# Editing a minibinder against RNA polymerase subunit sigma

The target is RNA polymerase subunit sigma from Hallella, possibly just one domain of it.

Target sequence: MDALSNRLAAFLRLMRSSALLITDGDRANMDVLLTMLGALDKDIVESYFGLRNQAPQSVEQLAAKHHISVEQMQHIIDTDLRRIAISPEWQMMWRKLPELVKKRAEAMHL

Starting binder sequence: SEEEREAARLAKELLGIDAETYARYYRFMVESRALVRANAGLSEEELDRIYRERYREYQRRFPGIPISEEDFRARLSA

All structures here are computed, and every gain or loss reflects a predicted interface rather than a measured affinity.

## 1. What do a lysine at 6 and a proline at 30 do?

Editing the starting binder, our first reference, with p.Glu6Lys and p.Val30Pro gives a large predicted loss. Glu6 lies against target Leu4, close to the like charge of target Asp2, while Val30 touches target Met92. The variant has no reliable pose. Lysine looks compatible with a nearby aspartate, so the likelier culprit is proline disrupting helix 2, though neither edit is tested alone.

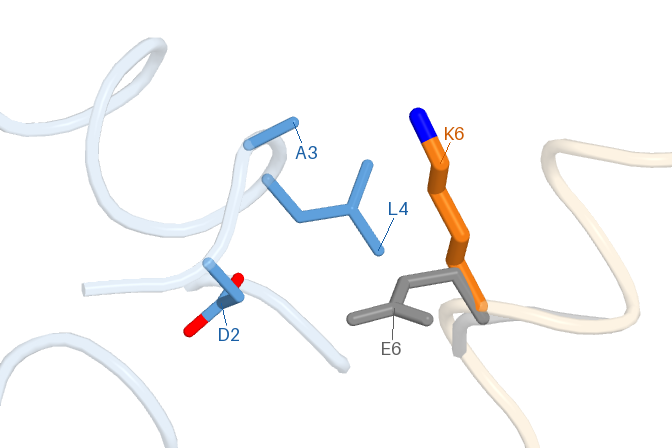
p.Glu6Lys near target Asp2, Ala3 and Leu4, overlaid on the reference pose, with the old side chain gray, the new one orange and target residues blue. Only one of the repeated predictions is pictured each time, with dashes for its possible hydrogen bonds; the text follows the consensus of the predictions, so the two can differ.

## 2. How does helix 2 take an aspartate and a histidine?

With p.Tyr26Asp and p.Met29His, predicted affinity is far lower. Both original side chains rest on target Pro88, and Tyr26 also meets target Gln91. The model cannot place the variant with confidence, perhaps because polar replacements make a poor cover for proline's nonpolar ring.

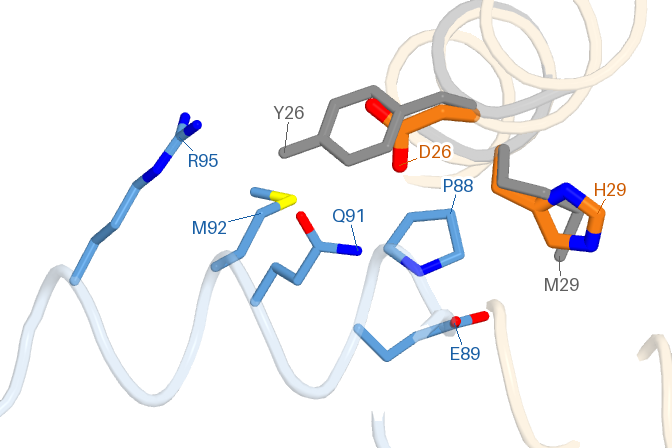
p.Tyr26Asp and p.Met29His near target Pro88, Gln91 and Met92, overlaid on the reference pose.

## 3. What if position 11 gains a ring and position 22 gives one up?

The pair p.Ala11Tyr and p.Tyr22Ser brings a predicted loss. Ala11 only grazes target Ile86, whereas Tyr22 hydrogen-bonds to that residue's backbone and to target Gln91. No dependable pose emerges. Serine is probably too short to make those bonds, and the new tyrosine may crowd the interface.

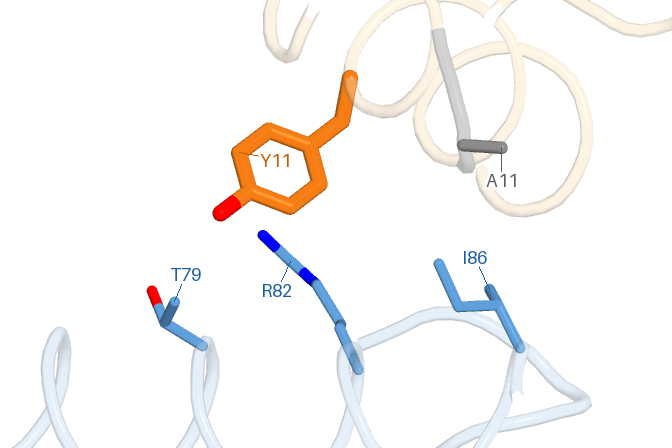
p.Ala11Tyr near target Thr79, Arg82 and Ile86, overlaid on the reference pose.

## 4. What does isoleucine do at the binder's tip?

With p.Ala78Ile alone, predicted affinity increases sharply. Alanine in this terminal loop reaches only target Val32. Isoleucine keeps that contact and adds target Asn29, Leu33 and Glu89, so the branched hydrocarbon appears to bury surface that a methyl group leaves open. This variant becomes the reference.

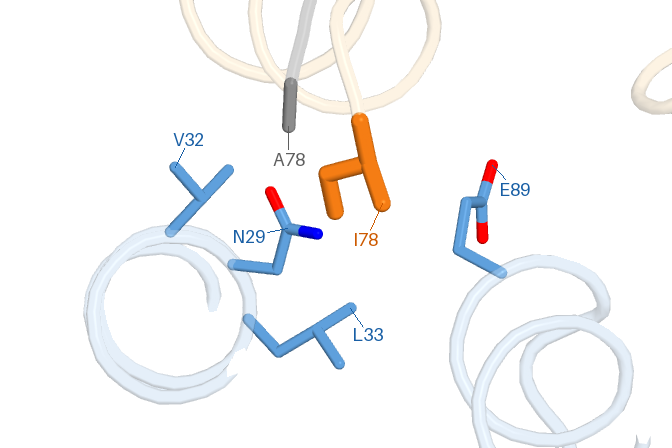
p.Ala78Ile with target Asn29, Val32, Leu33 and Glu89.

## 5. How do a leucine at 7 and a glutamine at 71 fare?

Together, p.Ala7Leu and p.Asp71Gln yield a predicted gain. In helix 1, Leu7 settles against target Leu4, Ile86 and Gln91, which alanine only brushes. In helix 4, Gln71 skims target Thr35 and Met36, adding little to aspartate's faint contact. Elsewhere, Glu3 picks up target Leu4 and Ile78 reaches target Met93, though Tyr22 drops its bond to target Gln91.

Better nonpolar packing is a plausible cause, but the edits cannot be credited separately. Both enter the reference.

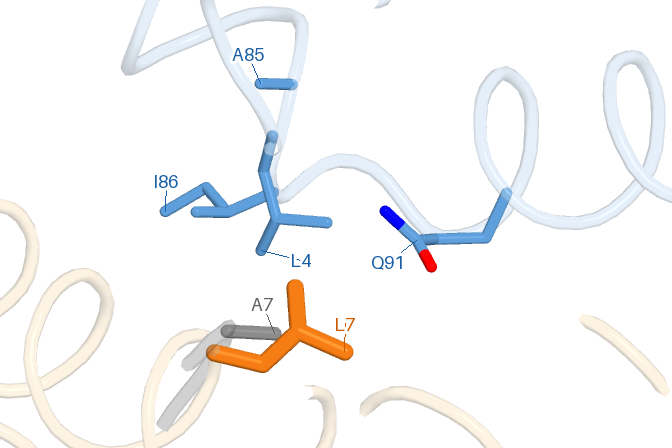
p.Ala7Leu with target Leu4, Ala85, Ile86 and Gln91.

## 6. What happens with tyrosine at 74?

Predicted affinity decreases with p.Ala74Tyr. The ring lies against target Val32 and Thr35, where alanine barely reaches Val32, but binder Ile78 loses touch with target Met93. The added bulk may nudge the neighbouring tip out of its best position.

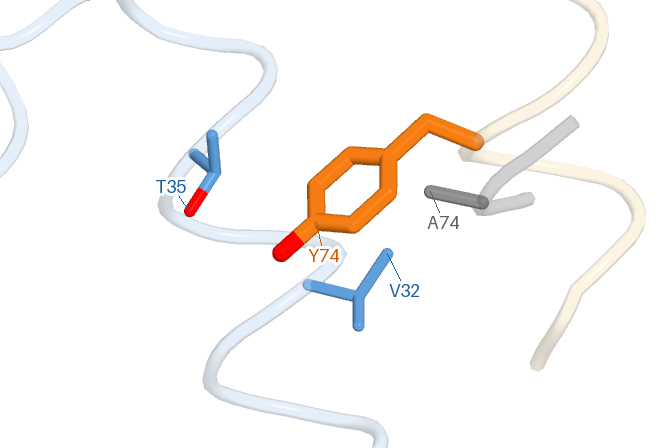
p.Ala74Tyr with target Val32 and Thr35.

## 7. What about phenylalanines at 14 and 15, with glutamate at 33?

Combining p.Leu14Phe, p.Leu15Phe and p.Arg33Glu produces a large predicted loss. Both leucines cover target Ile86, and Leu14 also lies along target Arg82 and Arg83. Binder Arg33 touches target Met92, near the like charge of target Lys96. The variant's placement is uncertain. Glutamate should suit a nearby lysine, which casts suspicion on the rigid rings without isolating them.

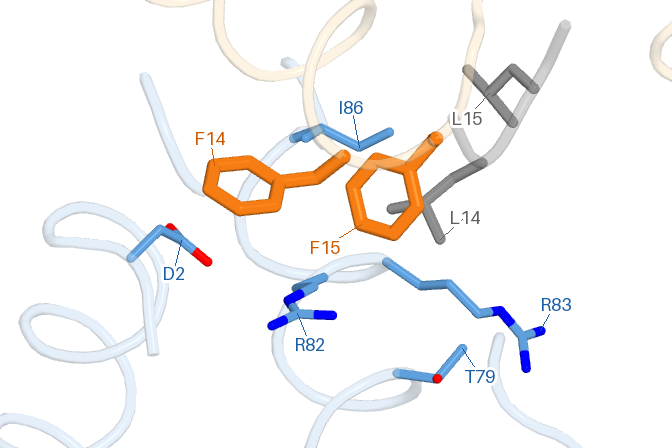
p.Leu14Phe and p.Leu15Phe near target Arg82, Arg83 and Ile86, overlaid on the reference pose.

## 8. How does glutamate at 26 fare, with edits at 9 and 29?

Predicted affinity is much lower with p.Arg9Asn, p.Tyr26Glu and p.Met29His. Arg9 hardly meets target Asp2. Tyr26, however, now hydrogen-bonds to target Arg95 as well as lying on target Pro88 and Gln91, and Met29 shares Pro88. No trustworthy pose results. Glutamate could in principle pair with the arginine but, as in step 2, stripping the cover from Pro88 seems costly.

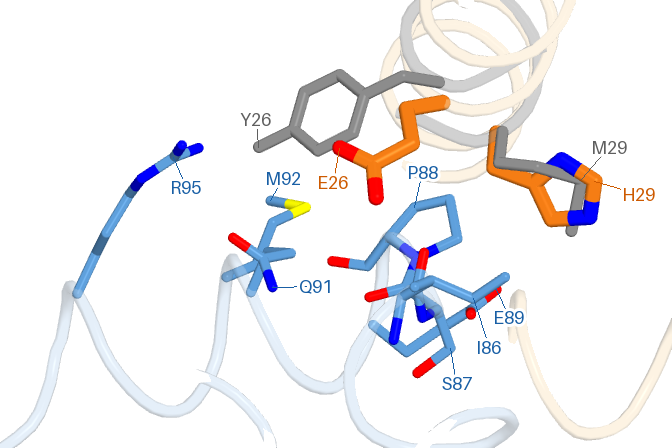
p.Tyr26Glu and p.Met29His near target Pro88, Gln91 and Arg95, overlaid on the reference pose.

## 9. What does asparagine at 23 do alongside tyrosine at 74?

Pairing p.Ala23Asn with p.Ala74Tyr leads to a predicted loss. Position 23 makes no lasting target contact with either side chain. Tyr74 again meets target Val32 and Thr35, while Ile78 lets go of target Met93 and Glu3 of target Leu4. Given step 6, the tyrosine is probably enough to explain the result.

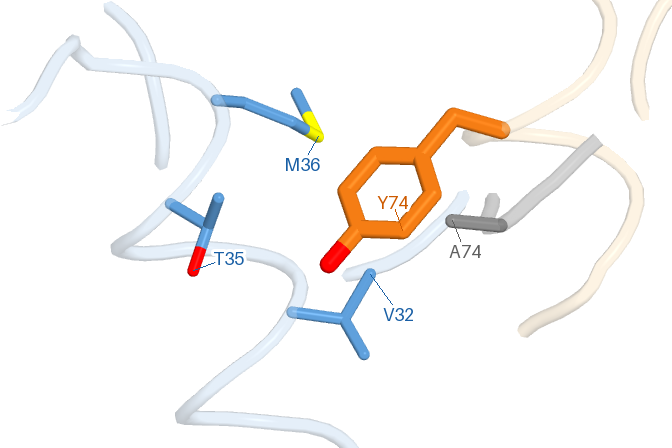
p.Ala74Tyr with target Val32, Thr35 and Met36.

## 10. What changes with histidine at 33?

The single edit p.Arg33His lowers predicted affinity. Histidine keeps the contact with target Met92 and ends that position's charge clash with target Lys96, but binder Arg37 now approaches the same lysine. Tyr22 gains packing on target Ile86, and Ala74 on target Val32. Meanwhile, Glu3 and Glu6 leave target Leu4, and the salt bridge from Glu3 to target Arg7 breaks. The binder seems to shift at the expense of helix 1.

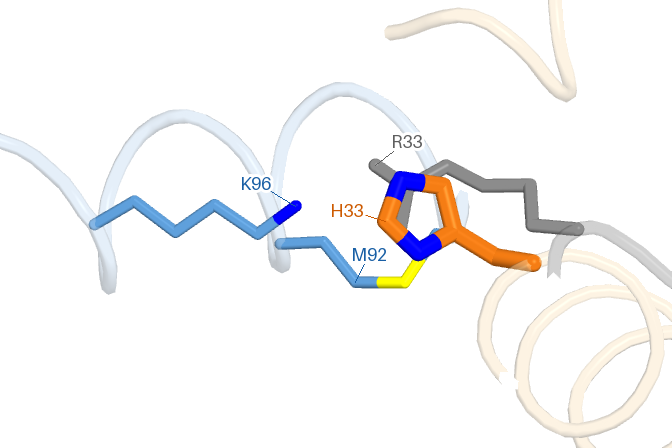
p.Arg33His with target Met92 and Lys96.

## 11. How does valine compare with leucine at 7?

With p.Leu7Val, predicted affinity is essentially unchanged. Valine keeps target Leu4 and Ile86 but falls short of target Gln91, and Leu10 slips off target Arg82. Those lost contacts appear dispensable here. The reference keeps leucine.

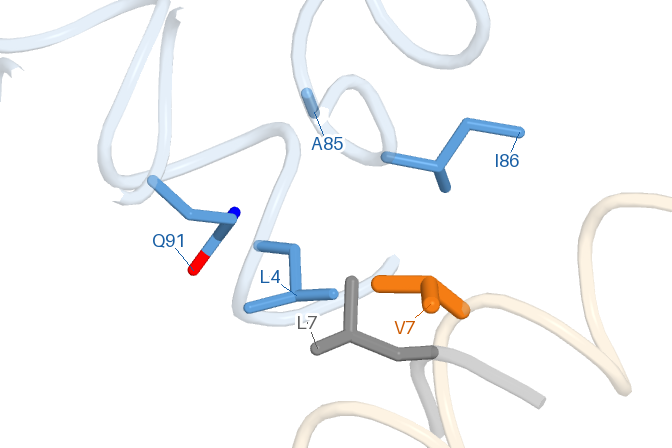
p.Leu7Val with target Leu4, Ala85, Ile86 and Gln91.

## 12. What do polar side chains do at 10, 29 and 74?

A large predicted loss follows p.Leu10Glu, p.Met29Glu and p.Ala74Ser. Leu10 sits against target Asp2, Arg82 and Ile86, Met29 covers target Pro88, and Ala74 is at the fringe of target Val32. The model finds no convincing pose. Burying carboxylates against nonpolar groups is costly, so the glutamates are the likelier causes.

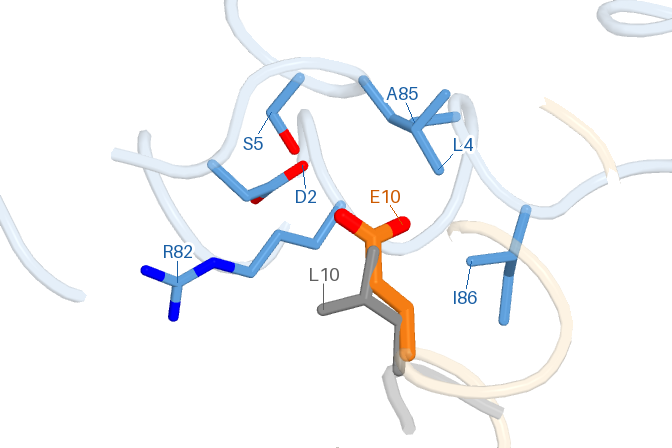
p.Leu10Glu near target Asp2, Arg82 and Ile86, overlaid on the reference pose.

## 13. What about alanine at 78, with edits at 19 and 46?

Under p.Ala19Asp, p.Glu46Gly and p.Ile78Ala, predicted affinity decreases steeply. Neither Ala19 nor Glu46 holds a steady target contact, but Ile78 spans target Asn29, Val32, Leu33, Glu89 and Met93. The variant cannot be placed reliably. Undoing step 4 probably contributes, and glycine may also loosen helix 3.

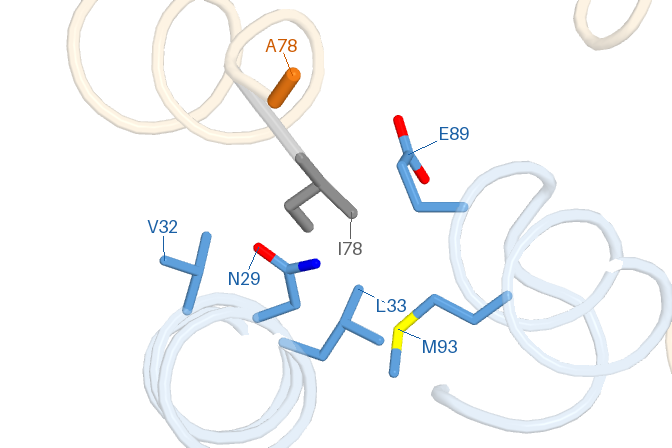
p.Ile78Ala near target Asn29, Val32, Leu33, Glu89 and Met93, overlaid on the reference pose.

## 14. How do methionine at 7, arginine at 13 and proline at 74 combine?

The edits p.Leu7Met, p.Glu13Arg and p.Ala74Pro leave predicted affinity far lower. In the reference, Leu7 contacts target Leu4, Ile86 and Gln91, Glu13 forms a salt bridge with target Arg82, and Ala74 grazes target Val32. The new pose is unresolved. Methionine is a mild change, whereas arginine could turn attraction into repulsion and proline could distort helix 4.

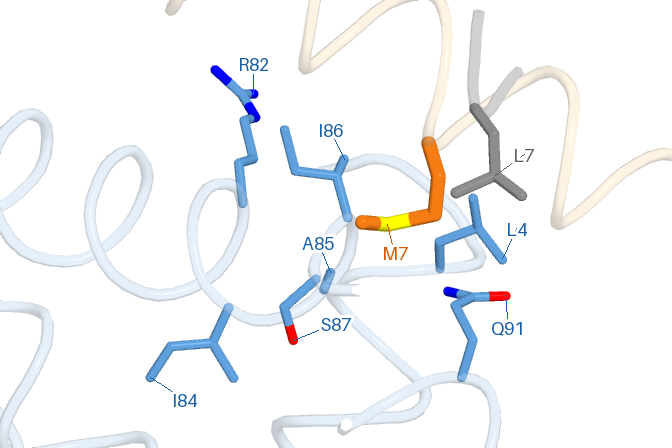
p.Leu7Met near target Leu4, Ile86 and Gln91, overlaid on the reference pose.

## 15. What does an aromatic ring do at 7?

Introducing p.Leu7Tyr brings no clear predicted gain or loss. Tyrosine retains target Leu4 and Gln91 and trades target Ile86 for Ala85, while Tyr22 recovers its bond to Gln91. Taken with the valine result, this suggests a site that tolerates different sizes. The reference stays as it is.

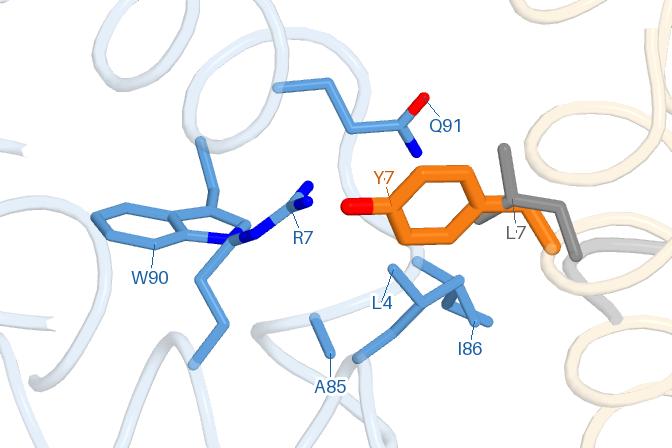
p.Leu7Tyr with target Leu4, Ala85, Ile86 and Gln91.

## 16. What comes of aliphatic replacements at 7, 71 and 78?

With p.Leu7Ile, p.Gln71Leu and p.Ile78Val, predicted affinity is higher. Ile7 retains only target Leu4. Leu71 packs against target Met36, which glutamine merely skims. Val78 holds target Asn29, Val32 and Glu89 but gives up Leu33 and Met93. Elsewhere, Leu14 gains a backbone hydrogen bond with target Arg83, Tyr22 bonds to target Gln91, and Ala74 closes on target Val32.

Leucine is a natural partner for methionine, and the smaller side chain at the tip may let the binder settle, but no edit is isolated. All three join the reference.

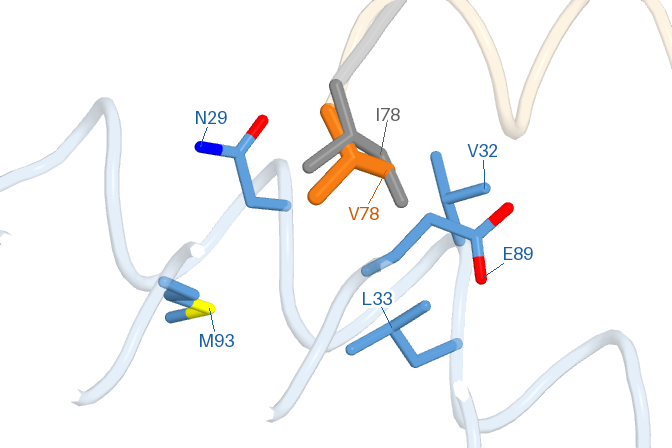
p.Ile78Val with target Asn29, Val32, Leu33, Glu89 and Met93.

## 17. What do histidine at 22 and tyrosine at 71 do?

The combination of p.Tyr22His and p.Leu71Tyr causes a large predicted loss. His22 only brushes target Ile86, forfeiting tyrosine's bonds to its backbone and to target Gln91. Tyr71 extends beyond leucine's contact with target Met36, packing on Val32 and Thr35 too and hydrogen-bonding to the backbones of Val32 and Met36.

Helix 1 also rearranges: Ile7 swaps target Leu4 for Ile86 and Gln91, and Leu14 loses both target Ile86 and its bond with Arg83. Binder Arg37 nears the like charge of target Lys96. Losing Tyr22 may outweigh the new contacts, or Tyr71 may itself tilt the binder.

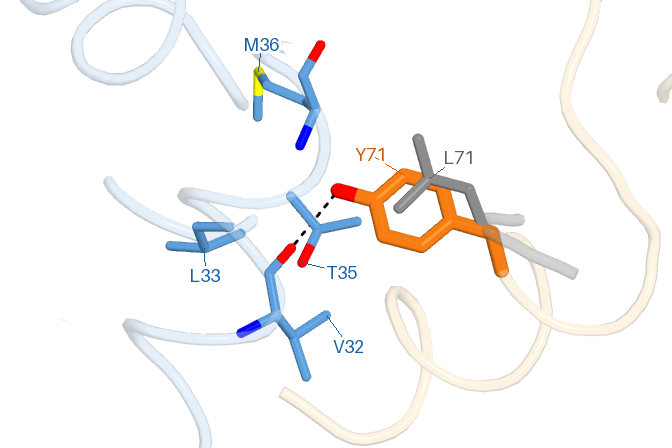
p.Leu71Tyr with target Val32, Leu33, Thr35 and Met36.

## 18. What about lysine at 54, isoleucine at 75 and alanine at 78?

Predicted affinity decreases with p.Arg54Lys, p.Arg75Ile and p.Val78Ala. Position 54 stays off the interface. Ile75 still touches target Glu89 but lacks arginine's salt bridge to it and its contact with target Met36. Ala78 keeps only target Asn29. Leu14 also withdraws from target Arg83 and Ile86, although Leu15 picks up Arg83. Both the missing charge pair and the smaller tip probably contribute.

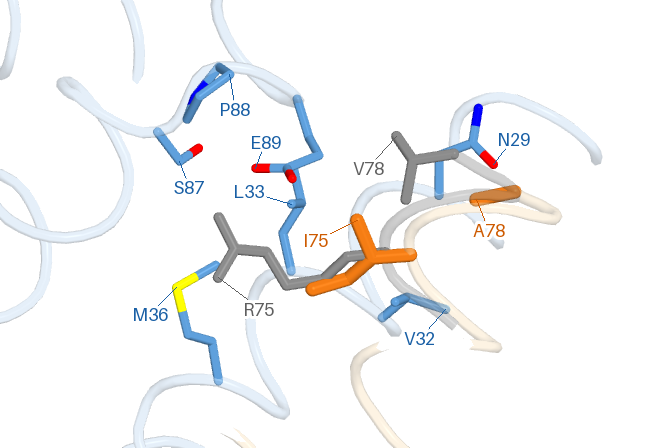
p.Arg75Ile and p.Val78Ala with target Asn29, Val32, Met36 and Glu89.

## What does this target want from a binder?

The best design comes from step 16. It differs from the start by p.Ala7Ile, p.Asp71Leu and p.Ala78Val, and shows a large predicted gain with a confidently modelled interface.

Final binder sequence: SEEEREIARLAKELLGIDAETYARYYRFMVESRALVRANAGLSEEELDRIYRERYREYQRRFPGIPISEELFRARLSV

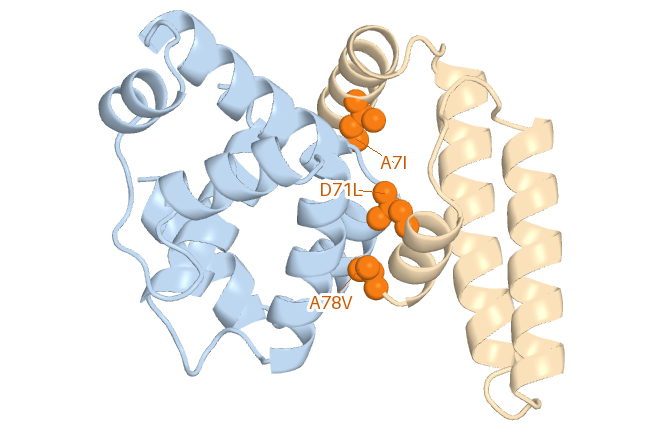
The final complex, with the target pale blue, the binder pale orange and side chains that differ from the start as orange spheres.

The predictions favor nonpolar cover for target Ile86 from binder Leu10, Leu14 and Leu15, and for target Pro88 from binder Tyr25, Tyr26 and Met29, with Val30 and Arg33 against target Met92. They also favor keeping Tyr22, which hydrogen-bonds to the target's Ile86 backbone and Gln91, and the salt bridges from Glu3 to target Arg7 and from Arg75 to target Glu89. Much of this evidence comes from combined edits, so it speaks for patches more than single residues.

The clearest individual preference is a branched hydrophobic side chain at binder position 78, against target Asn29, Val32 and Glu89. Leucine at 71 appears to suit target Met36. Position 7, beside target Leu4, is permissive, with leucine, valine and tyrosine giving similar predicted affinity.

The predictions disfavor tyrosine at 74 and histidine at 33, each tested alone. Less directly, they argue against acids at 10, 26 and 29, paired phenylalanines at 14 and 15, and prolines within the binder's helices. An added contact seems to help only when the rest of the interface stays well seated.